# Side-chain replacements in a minibinder against a DUF1697 protein

The target was a DUF1697 domain-containing protein from Alphaproteobacteria.

Target sequence: MTIYVALLRGVNVGGTNRLPMKNWRESLETQGFAKVRTYIQSGNAVFESDKAAESLPDLITADIGARFGFTPVCHVLSLDQVRAARQACTFVPEGEGAHKQVHLMFLKGGIKAYDPDGLAALATQGEQFHMGKGVFYLYTPQGFGKSVVAEKLPRFLKAEMTARNLRTVDSLIELALG

Starting minibinder sequence: GSDDEDDKDEQRFSKALAKLLKEFKSGKITAEQFVKKVKEASGDFAYFLFALLDLAKKYPDIGKEVEKRLL

Predicted starting complex, target first:
């Protein structure tokens, strides 16, 4: 039995791709996943399975397709992978709410293209970033919503990305450990 | 990070997006106005950026505007 974290992209947004978290949890339980817990409306789940990690995204998205009528991008990481990604984060946000200034961009599959120099040229608001193993780290000290680096990231990093801020990552680790 | 406040922020942004999408579909606002207003409504644009990329696949006029402005 391995502890896994599943991250969905683009669910419960704008009245589209509606996925009630209770219904998703129940669907995962019906598929035979153990100790299923979901976390917030952005589509995070923690569960246990003896299946290999590589098989899980397609199994999860196929079931969502059959039950709810859409197939979101799904990342599945072991708890060990999530903890390693968190530990490799060099950004230490300080102050109340500062955890929203650090995002982990979980990368599914390979990187098709990456232009760090072009991206760095946009960092006019103190933004910092670096590429880790399967995760891109972004620090936006003036706020993610005002950052041109954050806005233009898909132009300079061609990869399937699912973003979560630092508090969400920490909450998922805590949930998985408890 | 997601405690109750972060979840409420995501719900608020999703409701604003749904309203703006309805206005776009009814012709009250253009795709350009839609993308601009979604960006203005977001306090944490990261959640909307990737949601917009997914919506761009579903609504071609929004997709053209997203490609023009973000890609």
């Amino acid at each position: 039995m391995t502890i896994y974290v599943a991250l969905l992209r683009g669910v419960n947004v704008g009245g589209t791709n509606r996925l009630p978290m209770k219904n998703w949890r129940e669907s995962l339980e019906t598929q035979g996943f153990a100790k299923v817990r979901t976390y917030i409306q952005s589509g995070n789940a923690v569960f246990e399975s003896d299946k290999a990690a590589e098989s899980l995204p397609d199994l999860i998205t196929a079931d969502i397709g059959a039950r709810f009528g859409f197939t979101p991008v799904c990342h599945v990481l072991s708890l060990d992978q999530v903890r390693a990604a968190r530990q490799a984060c060099t950004f230490v946000p300080e102050g109340e709410g500062a955890h929203k200034q650090v995002h982990l961009m979980f990368l599914k599959g390979g990187i098709k293209a990456y232009d760090p120099d072009g991206l760095a040229a946009l960092a006019t608001q103190g933004e910092q970033f670096h590429m880790g193993k399967g995760v891109f780290y972004l620090y936006t000290p003036q706020g993610f919503g005002k950052s041109v680096v954050a806005e233009k990231l898909p132009r300079f990093l061609k990869a399937e990305m699912t973003a979560r801020n630092l508090r969400t990552v920490d909450s998922l680790i805590e949930l998985a450990l408890g | 990070g997601s405690d109750d406040e972060d979840d409420k922020d995501e719900q608020r942004f999703s409701k604003a997006l749904a309203k703006l999408l309805k206005e776009f579909k009814s012709g009250k606002i253009t795709a350009e106005q839609f993308v601009k207003k979604v960006k203005e409504a977001s306090g944490d644009f990261a959640y909307f950026l990737f949601a917009l990329l997914d919506l761009a696949k579903k609504y071609p006029d929004i997709g053209k505007e997203v490609e023009k402005r973000l890609l």

All structures and binding outcomes described here were predicted by computation, and none was measured.

## The first helix and the target's Y39–Q41 segment

With D3E in the binder's first helix, predicted affinity for the target stayed put. D3 had only grazed target Y39 and R167, whereas the longer glutamate rested against the Y39 ring. The closer contact brought no evident benefit, so the starting design remained the parent sequence, the best design so far and the basis of the next mutant.

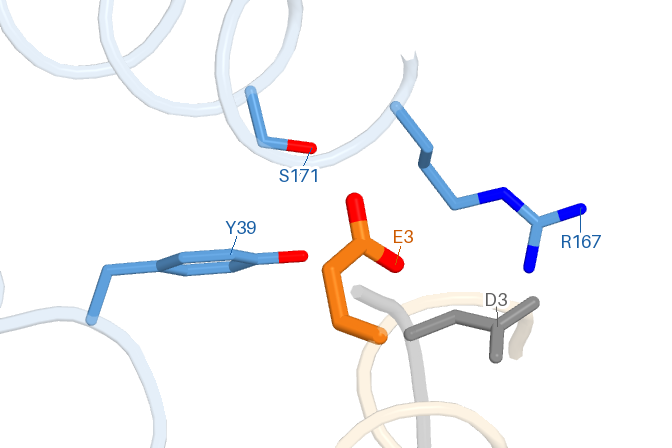
Binder replacement D3E is shown with the old side chain in gray, the new one in orange, and target Y39, R167 and S171 in blue. Here and below, any dashes link polar atoms that lie close in one sampled model; the discussion ignores those that don't recur across predictions.

Carrying D7Q, the binder formed a modelled interaction that roughly matched that of the parent sequence. D7 had lain against target I40 and hydrogen-bonded to the backbone of target Q41. Glutamine only brushed these residues, and a distant hydrogen bond from the backbone of binder L71 to target R155 also disappeared. These losses had no apparent cost, but the replacement was not kept.

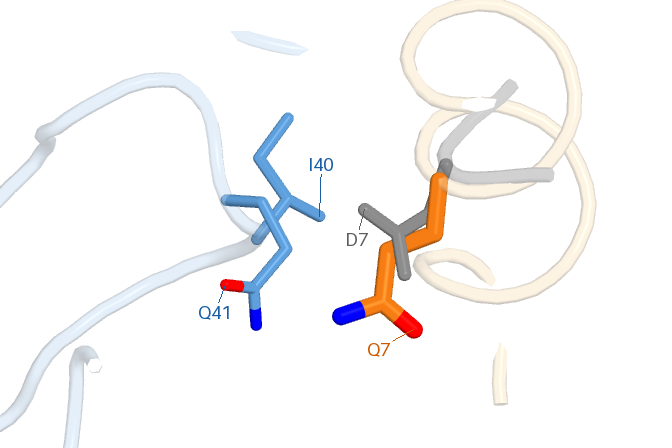
Binder replacement D7Q is shown beside target I40 and Q41.

## The third helix and the loop before it

With L55F in place, predicted binding was about the same as for the parent sequence. L55, in the binder's third helix, had no consistent contact with the target. The larger phenylalanine just reached target V13 and T16, while binder D44 settled against target K100. The ring probably buried too little surface to matter, and leucine was retained.

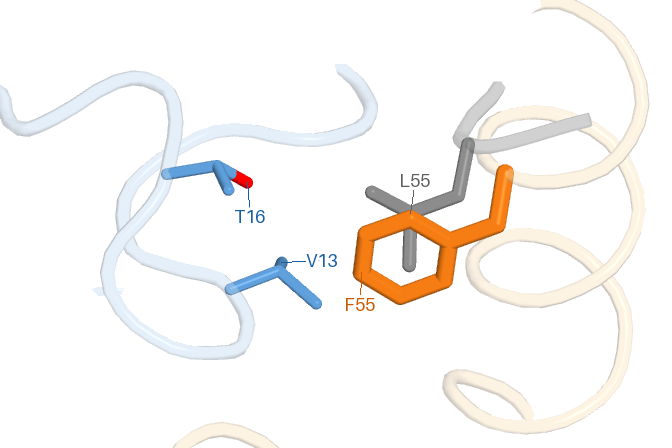
Binder replacement L55F is shown near target V13 and T16.

F45N was likely an improvement. In the binder loop leading into the third helix, both phenylalanine and asparagine made only glancing contact with target F144. The neighbouring binder residue D44 gained a contact with target G143, while binder D6 lost its salt bridge to target K100. A small polar residue may have suited this loop better than a ring with little target surface to cover. This mutant became the parent sequence.

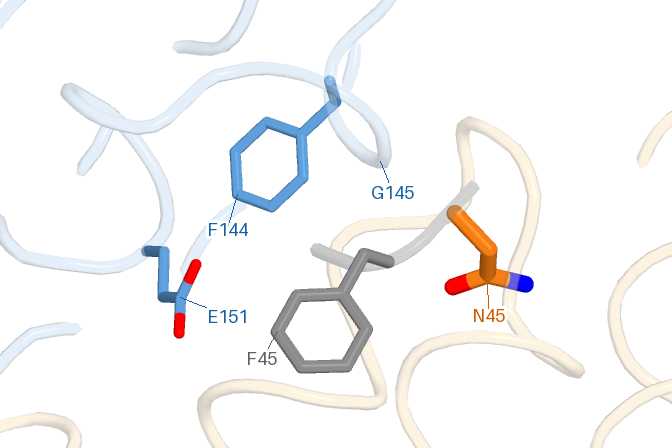
Binder replacement F45N is shown with target F144, G145 and E151.

With D54K, computed affinity fell sharply. D54, in the binder's third helix, had formed a salt bridge with target R9. The mutant could not be placed reliably on the target, so its contacts were unknown. Lysine would have set a positive charge opposite the arginine, and turning attraction into repulsion was the most plausible cause of the loss. Aspartate was retained.

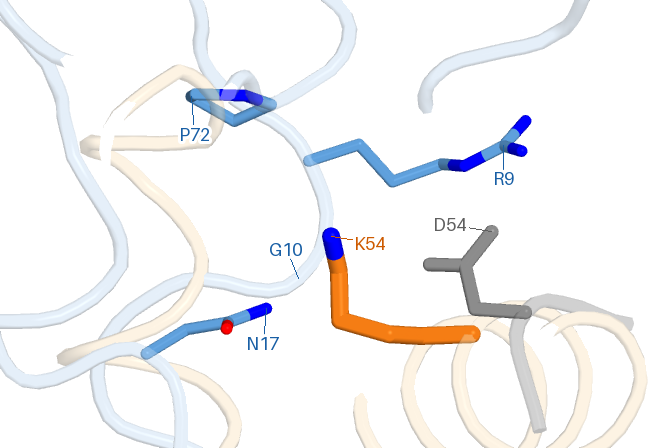
The D54K mutant is laid onto the earlier design's pose, with target R9, G10, N17 and P72.

Carrying N45Y, the binder formed a predicted interaction weaker than that of the parent sequence. Asparagine had skimmed target F144, but tyrosine found no stable partner, and binder D44 lost a hydrogen bond to the F144 backbone. New hydrogen bonds from the binder's S2 backbone to target R167 and from binder D3 to target Y39 did not compensate. Both phenylalanine and tyrosine had now ranked below asparagine, suggesting that aromatic bulk suited this loop poorly. N45 stayed.

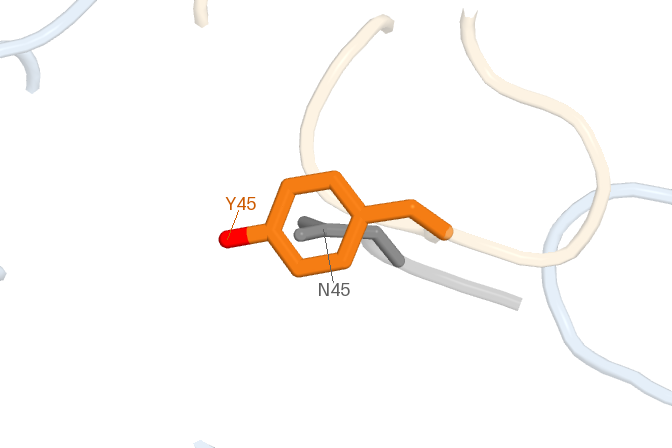
Binder replacement N45Y is shown with no target residue close enough to be drawn.

## The binder's C-terminus and the target's E151–R155 segment

With L71P in place, modelled binding was weaker than for the parent sequence. The binder's terminal leucine had rested on target P154 and hydrogen-bonded through its backbone to target R155. Proline made only faint contact with target K152 and R155, and binder F13 lost its contact with target V13. The short, rigid proline ring probably could reproduce neither the reach nor the backbone geometry of leucine, which was retained.

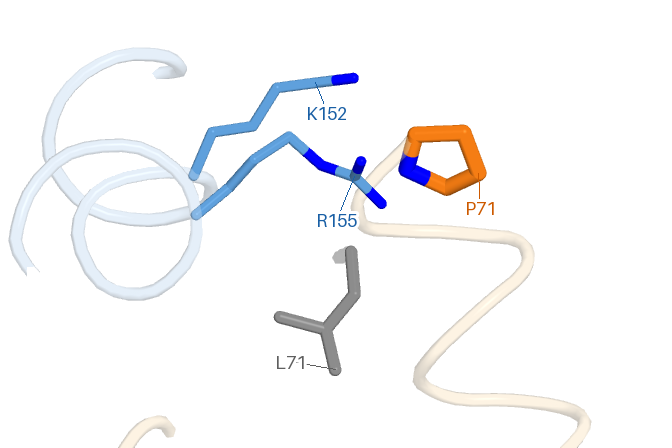
L71P is shown with the old binder laid onto the new pose, beside target K152 and R155.

R69Y was likely a setback. At this position in the binder's fourth helix, both residues made a backbone hydrogen bond to target K152. In the mutant, binder Y47 even gained hydrogen bonds to the backbones of target G10 and V11 and a contact with target V13. The contacts therefore did not explain the result, although removing a positive charge near target E151 may have contributed. Arginine was kept.

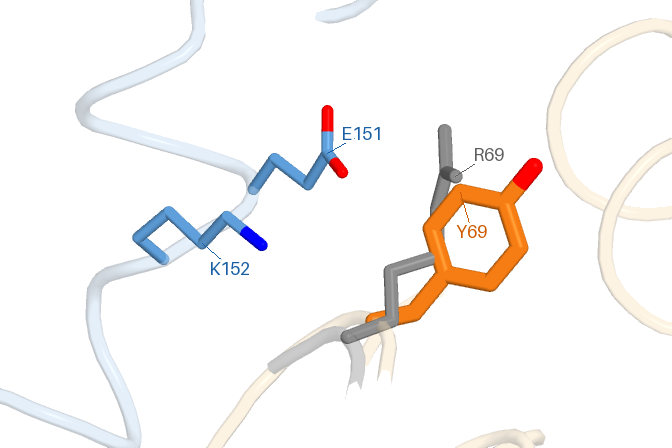
Binder replacement R69Y is shown beside target E151 and K152.

With L70M, predicted affinity increased. L70, also in the binder's fourth helix, had lain loosely beside target E151, K152, P154 and R155. M70 formed a backbone-to-backbone hydrogen bond with R155, although binder D44 lost its contact with target G143. Because the new bond involved main-chain atoms, the side chain presumably acted indirectly, with flexible, unbranched methionine letting the helix end sit more favorably. The parent sequence now carried F45N+L70M.

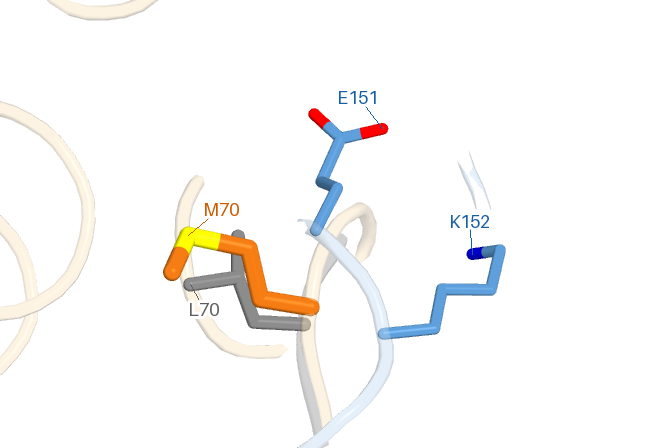
Binder replacement L70M is shown beside target E151 and K152.

## The first helix and the target's Y39–S42 segment

Carrying E10T, the binder formed a computed interaction about as strong as that of the parent sequence. E10 had lain against target I40 and hydrogen-bonded to the backbone of target S42, whereas the shorter threonine held no lasting contact. Meanwhile, binder D3 gained a hydrogen bond to target Y39, and binder S14 met target V13. These gains may have offset the loss. The replacement was not carried forward.

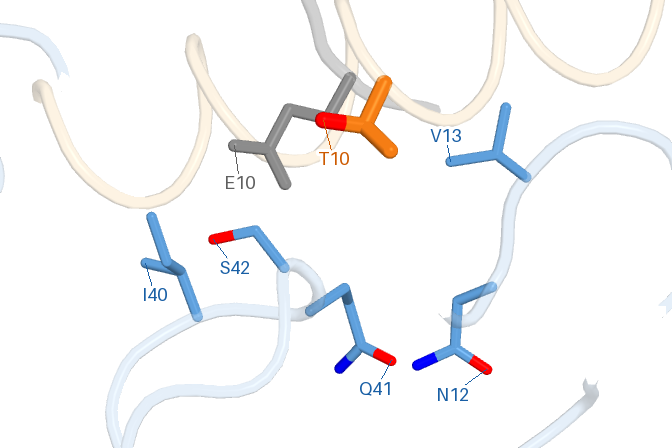
Binder replacement E10T is shown with target N12, V13, I40, Q41 and S42.

With D3L in place, expected binding was much the same as for the parent sequence. Binder D3 by now rested against target Y39, and leucine did likewise, while binder D44 regained its contact with target G143. Neither glutamate nor leucine had differed appreciably from aspartate, which suggested that charge mattered little at position 3. The parent sequence was unchanged.

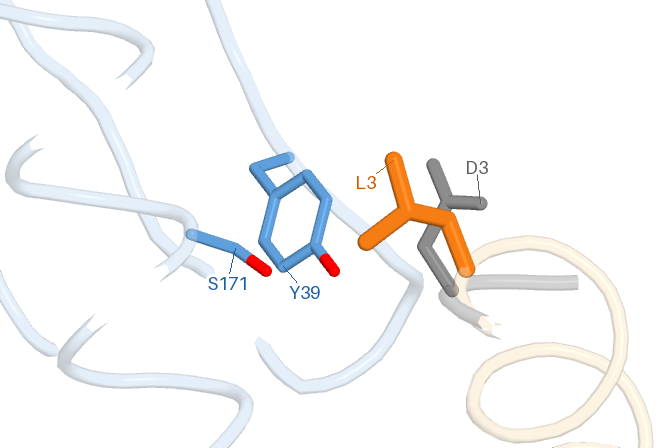
Binder replacement D3L is shown beside target Y39 and S171.

D7Q, made this time on the F45N+L70M parent sequence, was likely an improvement. Aspartate had again contacted target I40 and hydrogen-bonded to the backbone of target Q41, whereas glutamine merely grazed I40, so the contacts did not account for the gain. The same replacement had been neutral in the starting design, suggesting that its effect depended on the rest of the sequence. The parent sequence became D7Q+F45N+L70M.

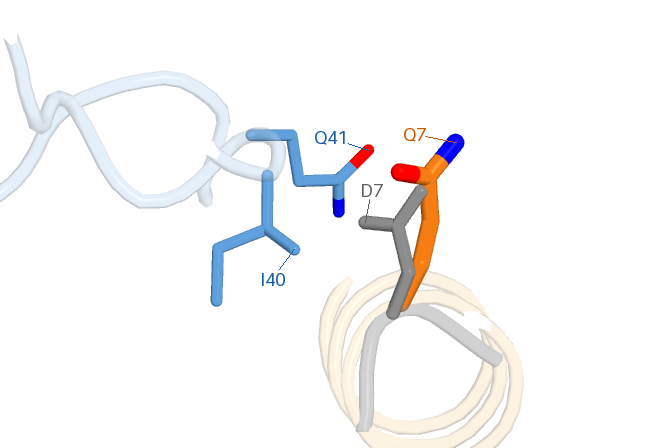
Binder replacement D7Q is shown with target I40 and Q41.

## The third helix and the target's F144–P154 patch

With L49K, predicted affinity dropped steeply. Binder L49 had nestled against the nonpolar rings of target F144 and P154. Lysine kept the F144 contact and hydrogen-bonded to the backbone of target G145, but it no longer engaged P154. Elsewhere, binder F13, S14 and N45 lost interactions with target V13, G14 and K100, respectively.

New hydrogen bonds from binder D44 to the target backbone at F144, and from binder Y47 to the target backbone at G10 and V11, did not rescue the mutant. Stripping water from a charged group is costly, and placing lysine on a hydrophobic patch probably outweighed these gains. Leucine was retained.

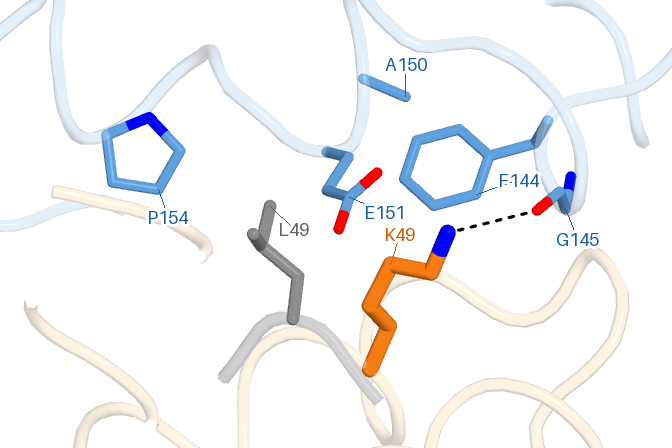
Binder replacement L49K is shown with target F144, G145, A150, E151 and P154.

## The target's I40–S42 loop and the binder's last residue

Carrying E10F, the binder formed a predicted interaction on a par with that of the parent sequence. There, E10 lay along target I40, Q41 and S42, hydrogen-bonding to the backbones of Q41 and S42 and to the S42 side chain. Phenylalanine gave up these bonds but lay against target N12, Q41 and S42. Binder Q7 gained a hydrogen bond to the Q41 backbone, and binder S14 formed a main-chain hydrogen bond with target G14. The exchange appeared to be roughly even, and glutamate was kept.

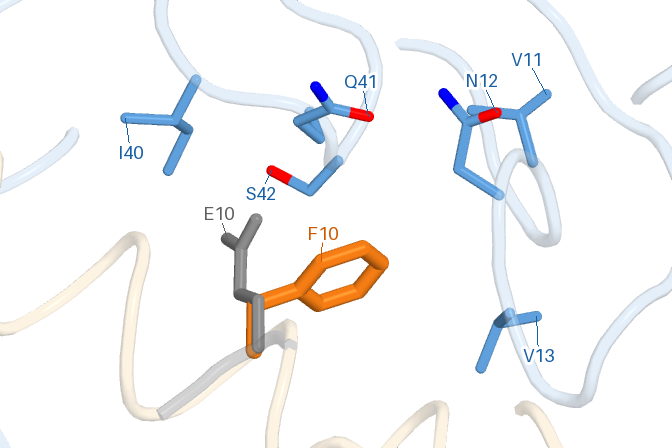
Binder replacement E10F is shown with target V11, N12, V13, I40, Q41 and S42.

With E10N in place, computed binding was weaker than for the parent sequence. Asparagine lost the glutamate's hydrogen bonds and only brushed target I40 and S42, while binder N45 parted from target K100. Binder Q7 and Y47 gained contacts with target I40 and V13, respectively, and binder D44 hydrogen-bonded to the backbone of target F144, but these did not suffice.

Asparagine may have offered neither the reach of glutamate nor the surface of phenylalanine. Length alone was an incomplete explanation, however, because the short threonine had been tolerated in an earlier parent sequence. E10 stayed.

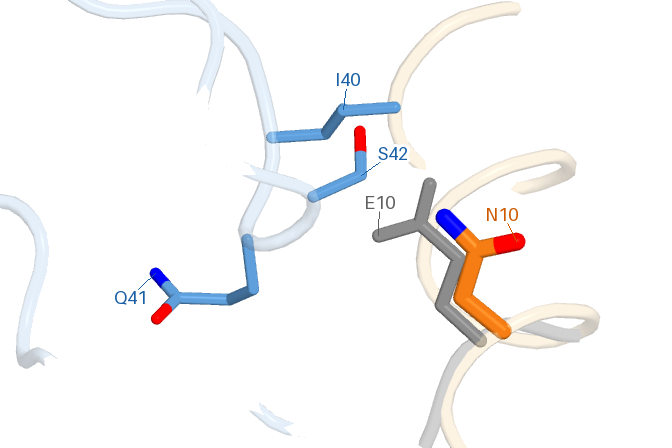
Binder replacement E10N is shown beside target I40, Q41 and S42.

L71D was likely a setback. Aspartate made a backbone hydrogen bond to target K152 but gave up the leucine's contact with target P154. Binder R69 lost its own backbone bond to K152, and binder F13 and N45 separated from target V13 and K100. Binder Q7, D44 and Y47 gained the same contacts as in the E10N mutant. Both proline and aspartate had now lost P154 and ranked lower, which pointed to the value of that nonpolar contact. Leucine was retained.

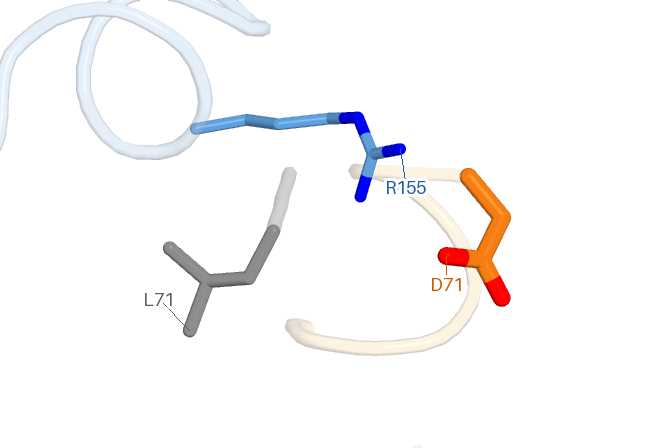
L71D is shown with the old binder laid onto the new pose, beside target R155.

## The interface as a whole

The best design carried D7Q+F45N+L70M. It was predicted to bind far better than the starting design, and its interface was modelled with confidence.

Final sequence: GSDDEDQKDEQRFSKALAKLLKEFKSGKITAEQFVKKVKEASGDNAYFLFALLDLAKKYPDIGKEVEKRML

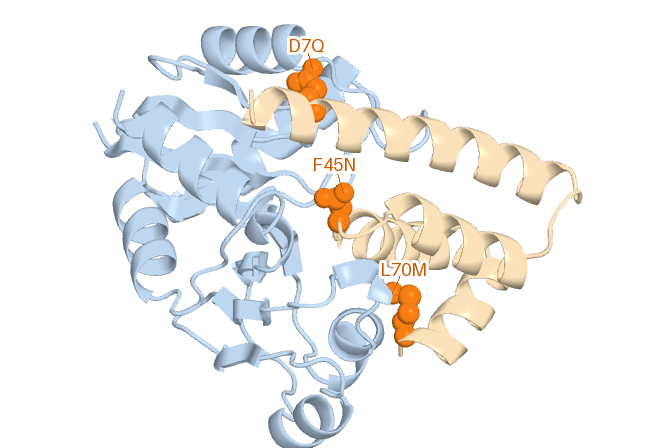
The final complex is shown with the target in pale blue, the binder in pale orange, and the side chains changed by D7Q+F45N+L70M as orange spheres.

The predictions most clearly favored keeping an acidic side chain at binder position 54, opposite target R9, and a hydrophobic one at position 49, against target F144 and P154. Binder A46, F48, F50 and L53 extended the nonpolar face of the third helix. Salt bridges joined binder E5 and D6 to target R167, binder D9 to target K100, and binder K39 to target E151. These further contacts appeared in the final model but were not tested by replacement.

Around this core, the predictions favored a small polar asparagine at binder position 45, arginine at 69, flexible methionine at 70 and a leucine at 71 able to reach target P154. Glutamine at 7 was preferred once N45 and M70 were present. Position 10 accepted glutamate or phenylalanine against the target's I40–S42 loop, and threonine in an earlier background, while positions 3 and 55 were indifferent to the replacements tried. The predictions argued above all against lysine at 49 or 54, and also against aromatic residues at 45, tyrosine at 69, asparagine at 10, and proline or aspartate at 71.